The target was cytokinin riboside 5'-monophosphate phosphoribohydrolase, from bacteria.

Target sequence: MDKQTTITLKKVCVYCASSDQCDQVYKEAAFEVGSQLAKNGVSIVYGGSSSGLMGSLADGAIKHGGKITGILPEFLNSVERVHTGLDDLIFVKDLHERKRLMIEGVDGVVSLPGGTGTFEELLEAMTWKRLGLYLNPIILVNTKNYFEPLIQLIEKAITERFLTPDQRQIFKIINFPGELISILKNNN

Starting binder: SKALRRLRRRQKRRFKRFIKIDKAVIKNHGKYMLALIKELKASGAAGSKEGVKELRKKRKNDIKDMKEDFKEGVKVYKAKIRRIIAKAKAQ

Predicted complex (target, then binder):
């Protein structure tokens, strides 16, 4: 009996952009990620914005009655952010506490496309996993091949010996949100 | 109040965004499945006729399920908005 390969999937952290200016295909993928997680009873921790990919992620989760928790720094607290879903919002002191609380106790990290804030969060999670401080999956949702330049940079770091070849396995890539639940449950 | 009116407008915009995106997701899934069916049919591969039959059935069922999920999702989303507004009124 091998129960060590089965992962109970209860909670994931999602990193993504809050910008509204991106192509709608990115927002559609974020919506589907939220929907897939909520349909499967997986709670979501995210950055707490009602805009852009963050907003679409939340909408997908709400559609299926999913639990979604936003973690928002106090210095970003505004009248508009206060009104976007206080039921599921946690205020923290700074960005360091936000990142710590977002990843704490999660069964997976999921990154949707975003800017430098998303990259910072993703790379910190990848570093924690490289160091053995985070042991669960890290999944990139590669809509429109958005992450290809980052993947190439990681592969170059391996070629140039700043990372070892086995460290390429720190993260996994999916092209469609429908693949997400299966890959999060796969403990390979 | 001014804050409450702003909250209502934000929830109205979020609801419209939800509707637009979910309808687009359903439509794009149907188009994607149709493209897979056409590609398999044109391939002429062994077993492709049974594969086409199965994909057509899956596409029909997926669209039906997604439309039912959409109708239920509208109810759930409206209930969430009502709770958000009611909580703000109580403050």
């Amino acid at each position: 009996m091998d129960k060590q390969t089965t992962i109970t999937l209860k909670k994931v952290c999602v990193y993504c952009a809050s910008s509204d200016q991106c192509d709608q295909v990115y927002k559609e993928a974020a919506f589907e990620v939220g929907s897939q997680l909520a349909k499967n009873g997986v709670s979501i921790v995210y950055g707490g914005s009602s805009s852009g990919l963050m907003g679409s992620l939340a909408d997908g989760a709400i559609k299926h009655g999913g639990k979604i928790t936003g973690i928002l720094p106090e210095f970003l607290n505004s009248v508009e952010r206060v009104h976007t879903g206080l039921d599921d919002l946690i205020f923290v002191k700074d960005l360091h506490e936000r990142k710590r609380l977002m990843i704490e106790g999660v069964d997976g990290v999921v990154s949707l496309p975003g800017g430098t804030g998303t990259f910072e969060e993703l790379l910190e999670a990848m570093t924690w996993k490289r160091l053995g401080l985070y042991l669960n999956p890290i999944i990139l949702v590669n809509t429109k091949n958005y992450f290809e330049p980052l993947i190439q940079l990681i592969e170059k770091a391996i070629t140039e010996r700043f990372l070892t070849p086995d460290q390429r396995q720190i993260f996994k890539i999916i092209n469609f949100p429908g693949e997400l639940i299966s890959i999060l449950k796969n403990n390979n | 109040s001014k804050a409450l009116r702003r909250l209502r407008r934000r929830q109205k915009r979020r609801f419209k965004r939800f509707i637009k995106i979910d309808k687009a997701v359903i439509k794009n899934h149907g188009k994607y499945m149709l493209a897979l069916i056409k590609e398999l049919k044109a391939s002429g591969a062994a077993g492709s006729k049974e594969g086409v039959k199965e994909l057509r059935k899956k596409r029909k069922n997926d669209i039906k399920d997604m439309k039912e999920d959409f109708k239920e999702g509208v109810k759930v989303y409206k209930a969430k908005i009502r709770r958000i507004i009611a909580k703000a009124k109580a403050q």

All structures and binding effects here came from computation, not measurement.

The first step changed Y to R at binder position 77, in helix 2, where the tyrosine hydrogen-bonded to target D59 and packed against D59 and I62. The resulting binder was predicted to be much weaker than the starting design, and no reliable pose emerged. Arginine can pair with an aspartate, but it probably could not replace the ring's fit against I62.

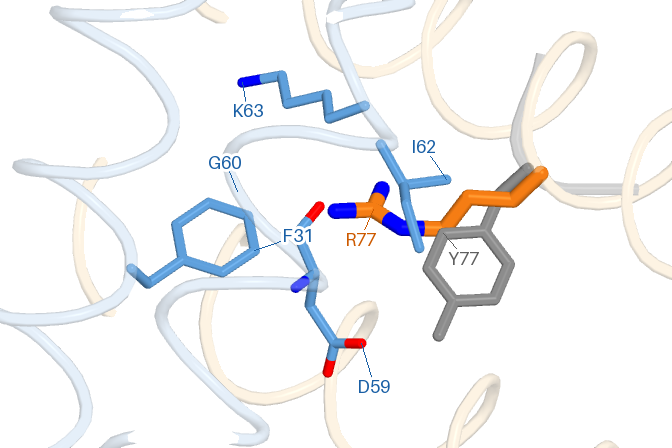
Y to R at position 77, overlaid on the earlier pose near target D59 and I62, with the old side chain gray, the new one orange and target residues blue. In every panel, a dashed line is a polar contact in that particular model; only those that persist from model to model count as bonds in the text.

Next came L to Y at position 7, in helix 1, where the leucine had no consistent target contact. This variant was expected to bind far more weakly than the best design so far, still the starting one. Y7 reached target T84, but binder Y77 lost its hydrogen bond to D59, and other packing on target G55 and I62 disappeared. Binder R13 also came near the like-charged target R81. The larger ring may have nudged the binder out of place.

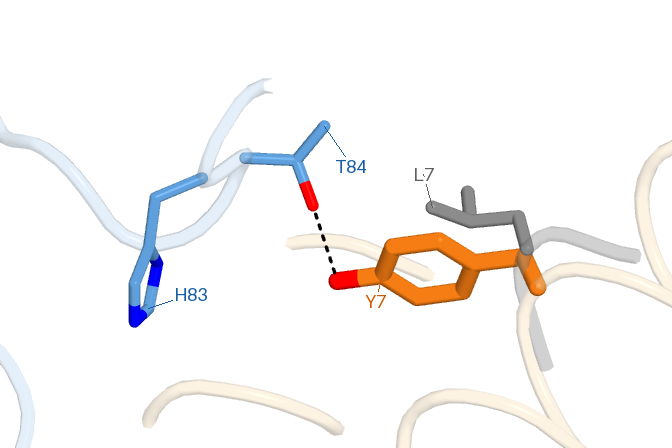
L to Y at position 7, beside target H83 and T84.

At position 25 in helix 1, V was changed to K. The valine had rested against target E28 and E32. The change sharply lowered predicted affinity and left the binding mode uncertain. Nearby glutamates might seem to invite a lysine, but this spot apparently needed compact packing against their side-chain carbons.

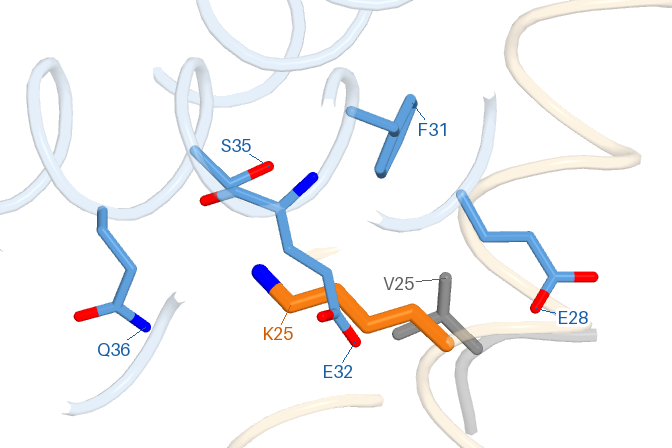
V to K at position 25, overlaid on the earlier pose near target E28, F31 and E32.

The next step returned to the leucine with no regular contact, changing L to N at position 7. Introducing asparagine reduced the modelled affinity. It found no lasting partner either, although binder D69 now touched target H64. The contacts did not explain the drop.

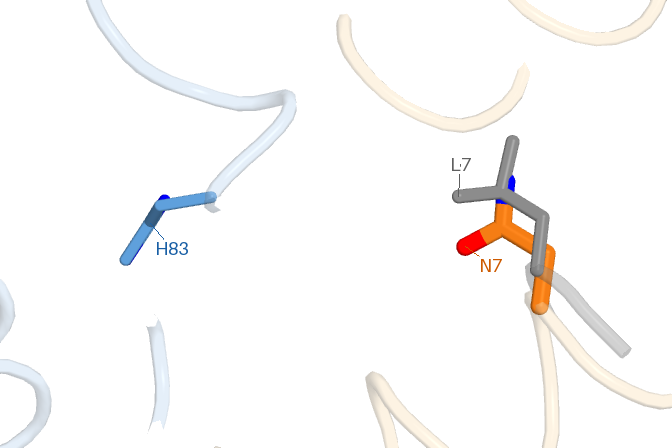
L to N at position 7, near target H83.

Then came R to K at position 17, in helix 1. The arginine formed a salt bridge with target D59, hydrogen-bonded to the backbones of S50 and G55, and lay against G55. The lysine version came out as probably looser than the best design so far. K17 kept none of those contacts and sat near the like-charged target K27. Arginine's broad tip, which can donate several hydrogen bonds at once, seemed to matter beyond its charge.

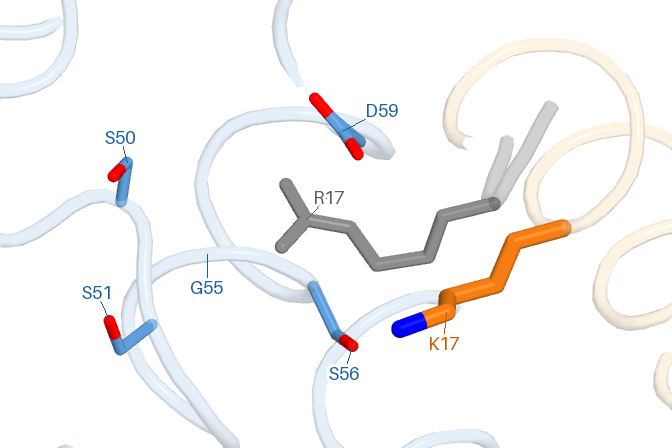
R to K at position 17, with target S50, G55 and D59.

Further along helix 1, N was changed to S at position 28, where the asparagine hydrogen-bonded to target E28. The binder with serine was a stronger predicted hit and became the best design so far. S28 kept the hydrogen bond, and binder I21 gained packing against target K27. A shorter donor may have let the helix settle more snugly.

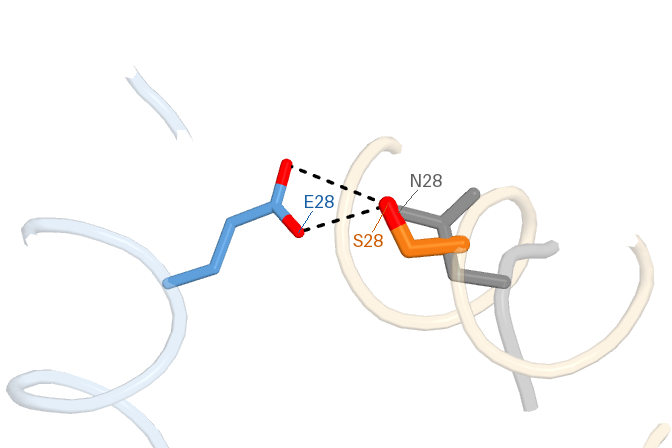
N to S at position 28, beside target E28.

With S28 carried forward, Y to R at position 77 was tried again, replacing the tyrosine that contacted target D59 and I62. The variant was expected to show much weaker binding than the best design so far. The binder adopted a different pose, with R77 hydrogen-bonded to the backbone of target L86, suggesting that arginine could not hold the original arrangement.

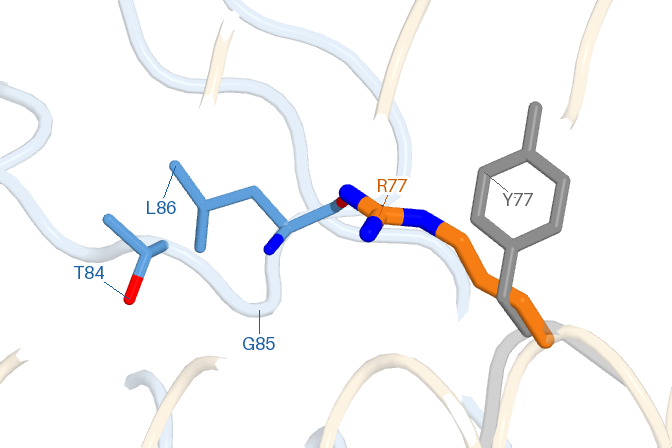
Y to R at position 77, with the old binder overlaid on the new pose near target T84, G85 and L86.

The following step made Y to F at position 77, removing just the hydroxyl that bonded to target D59. This cut computed affinity steeply. F77 still packed against D59 and I62, but the hydrogen bond was gone. Binder I21 lost target K27 and E28 and binder V25 lost E32, while new contacts formed with target Q24, H64 and E80. The hydroxyl probably helped position the whole binder.

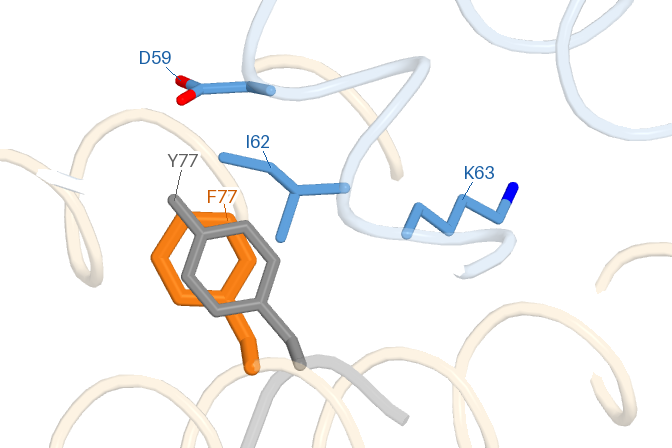
Y to F at position 77, with target D59, I62 and K63.

Next was V to A at position 25, shortening the side chain that lay against target E28 and E32. Introducing alanine greatly lowered predicted affinity, and the binder could not be placed with confidence. Taken with the lysine result, this suggested that the site needed valine's particular size and branched shape.

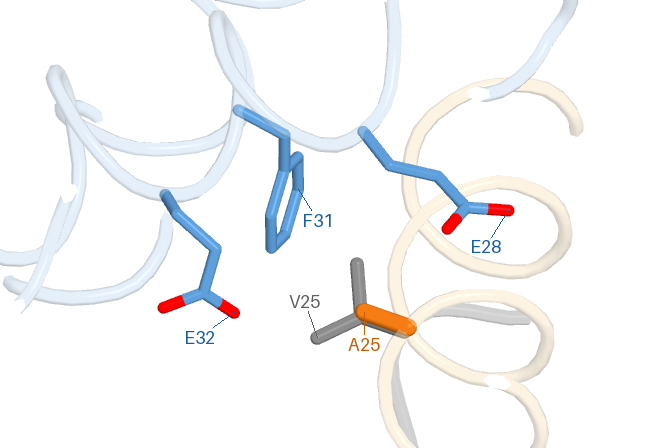
V to A at position 25, overlaid on the earlier pose near target E28, F31 and E32.

Its neighbor was then changed, A to F at position 24, where the alanine only grazed target Q24 and E28. The variant registered as probably far looser than the best design so far, with no dependable pose. There was likely no room for a ring so close to the target helix.

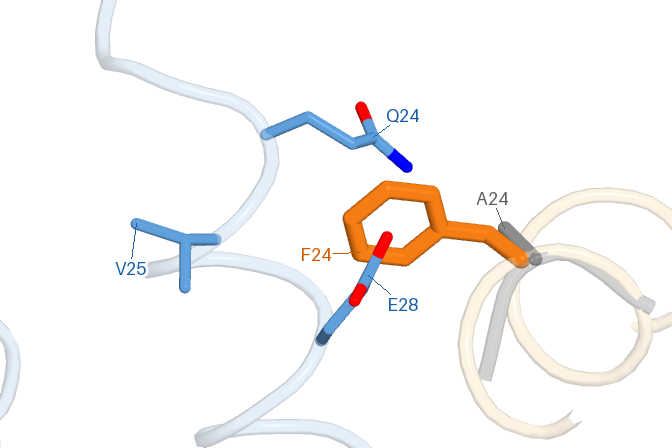
A to F at position 24, overlaid on the earlier pose near target Q24 and E28.

In helix 2, G was changed to L at position 73, where the glycine just brushed target K63. The binder with leucine was a much weaker predicted hit, and its placement was unresolved. The lack of a side chain may have been what allowed this helix to approach the target.

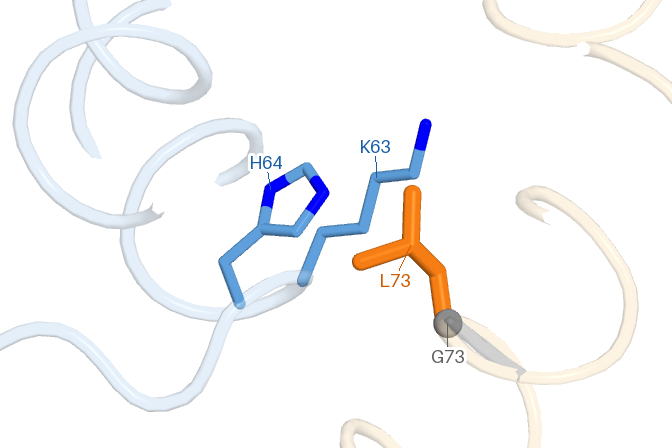
G to L at position 73, overlaid on the earlier pose near target K63 and H64.

Another step made Y to E at position 77, again replacing the tyrosine against target D59 and I62. This variant was expected to bind far more weakly, and no convincing complex formed in the model. Glutamate lacks both the ring and the donor hydroxyl, and would presumably be repelled by D59.

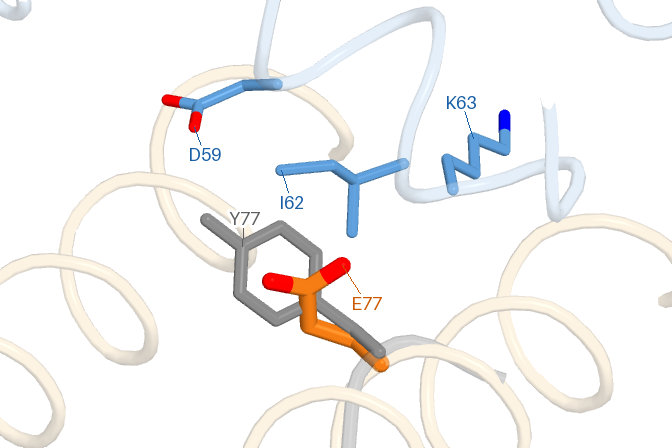
Y to E at position 77, overlaid on the earlier pose near target D59, I62 and K63.

Back in helix 1 came R to E at position 14, where the arginine leaned on target H83. The charge reversal raised predicted affinity, and the design with E14 and S28 became the best design so far. E14 packed against and hydrogen-bonded to target H83 and T84, also bonding to the T84 backbone. Binder R10 gained a hydrogen bond to the target V82 backbone, and both R10 and binder Q11 settled against T84. The loop's donor groups likely suited a carboxylate, which accepts hydrogen bonds, better than arginine, which donates them.

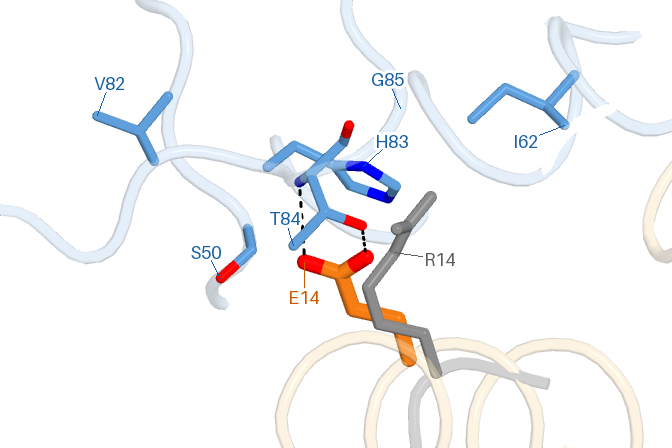
R to E at position 14, with target V82, H83 and T84.

On that design, D was changed to R at position 22, in helix 1. The aspartate formed a salt bridge with target K63 and packed against K63 and F31. Introducing arginine caused a large fall in modelled affinity. The binder moved to another pose, with R22 against target T84 and L89 and bonded to the L86 backbone. A positive charge facing K63 probably disfavored the original pose.

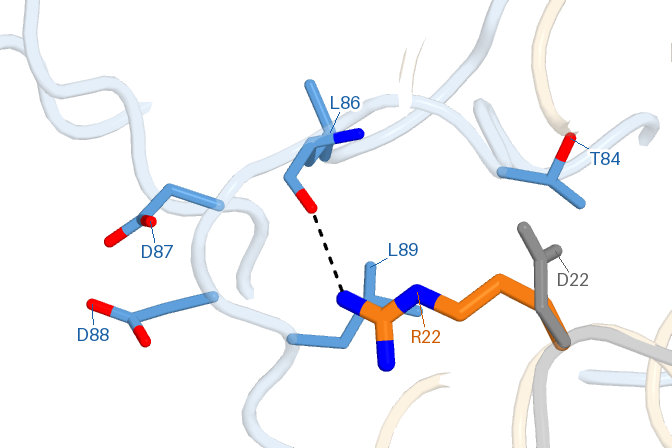
D to R at position 22, with the old binder overlaid on the new pose near target T84, L86 and L89.

The same partner of target K63 and F31 was then changed from D to Q at position 22. This looked probably much looser than the best design so far, and yielded no trustworthy pose. Since a neutral replacement also fared poorly, the salt bridge itself likely mattered, though glutamine's extra length may have contributed.

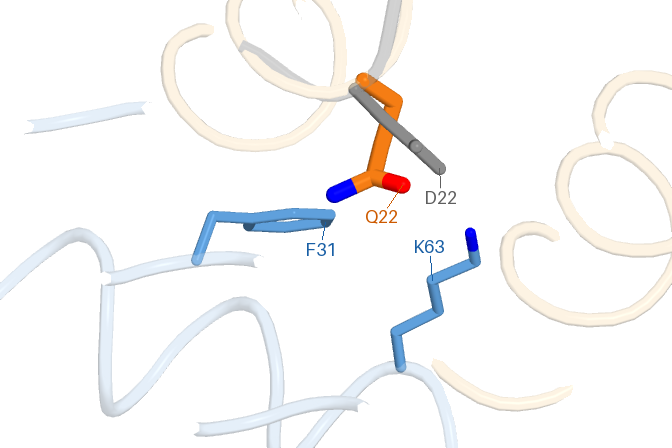
D to Q at position 22, overlaid on the earlier pose near target F31 and K63.

Next came F to R at position 18, in helix 1, where the ring nestled against target F31, D59 and K63. The binder with arginine was a far weaker predicted hit, without a well-defined pose. Despite the nearby D59, this site probably needed a nonpolar ring against F31, and K63 may have repelled the added charge.

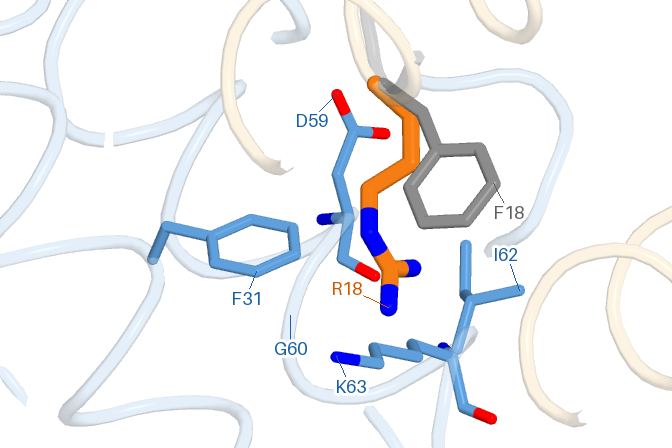
F to R at position 18, overlaid on the earlier pose near target F31, D59 and K63.

In helix 2, F was changed to M at position 70, which had only glancing contact with target K63. The variant was expected to bind on par with the best design so far and was not kept. M70 touched K63 just as lightly, and binder E14 gained a hydrogen bond to target S50. Either hydrophobic side chain seemed adequate at this edge.

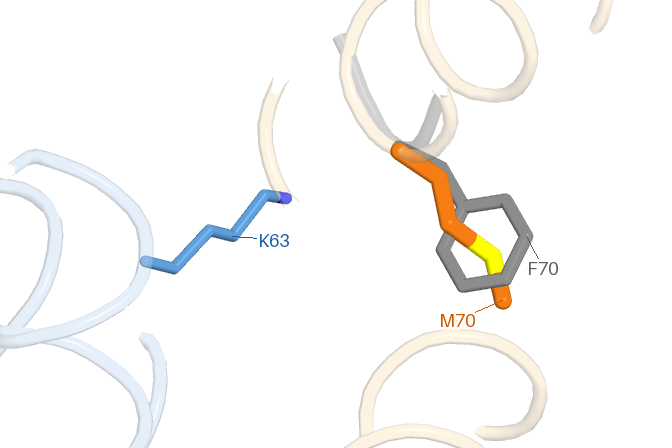
F to M at position 70, near target K63.

Then came R to I at position 10, in helix 1, where the arginine bonded to the target V82 backbone and rested on T84. This left computed affinity about unchanged, and R10 stayed. I10 kept the packing but lost the hydrogen bond, while binder E14 again bonded to target S50. The lost bond was apparently either dispensable or compensated for.

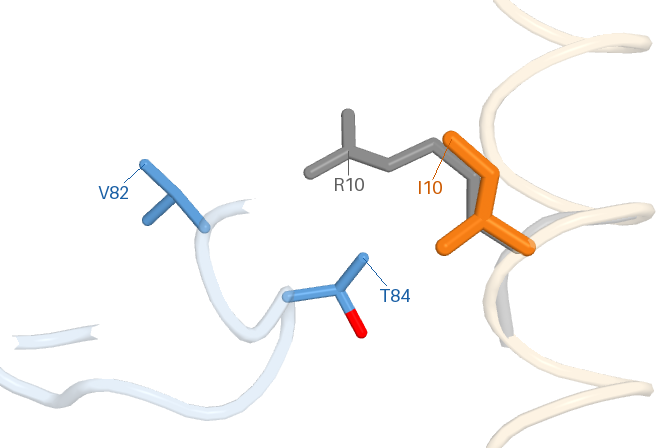
R to I at position 10, beside target V82 and T84.

The best design overall carried N to S at position 28 and R to E at position 14. It had a confidently modelled interface and was predicted to bind far better than the start.

Final binder: SKALRRLRRRQKREFKRFIKIDKAVIKSHGKYMLALIKELKASGAAGSKEGVKELRKKRKNDIKDMKEDFKEGVKVYKAKIRRIIAKAKAQ

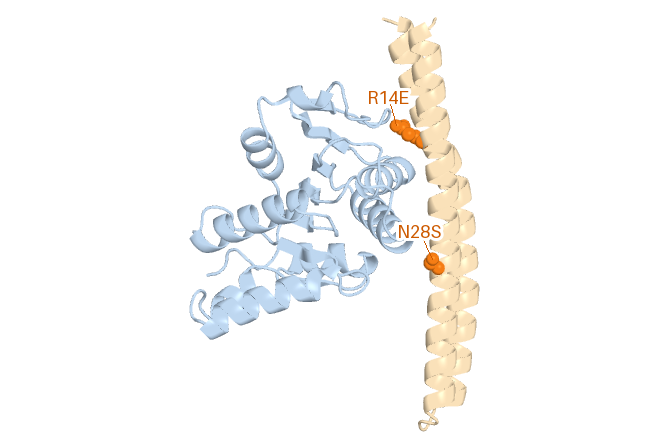
The final complex, with the target pale blue, the binder pale orange and the changed side chains at positions 14 and 28 as orange spheres.

For this target, the predictions favored an interface centered on its F31, D59, I62 and K63. On the binder, that meant tyrosine at 77 for both ring packing and a bond to D59, arginine at 17 for D59 and the S50 backbone, phenylalanine at 18 against F31, and aspartate at 22 opposite K63. Toward one end, they favored valine at 25 against target E28 and E32 and a small donor, serine, at 28. Toward the other, they favored glutamate at 14 for the target's H83 and T84 loop. Binder positions 10 and 70 tolerated the hydrophobic swaps tried, while leucine remained the preferred residue at 7. The predictions argued against adding bulk at 24 or 73, trimming 25 or the hydroxyl at 77, and trading a well-fitted nonpolar side chain for a charged one merely because an opposite charge lay nearby.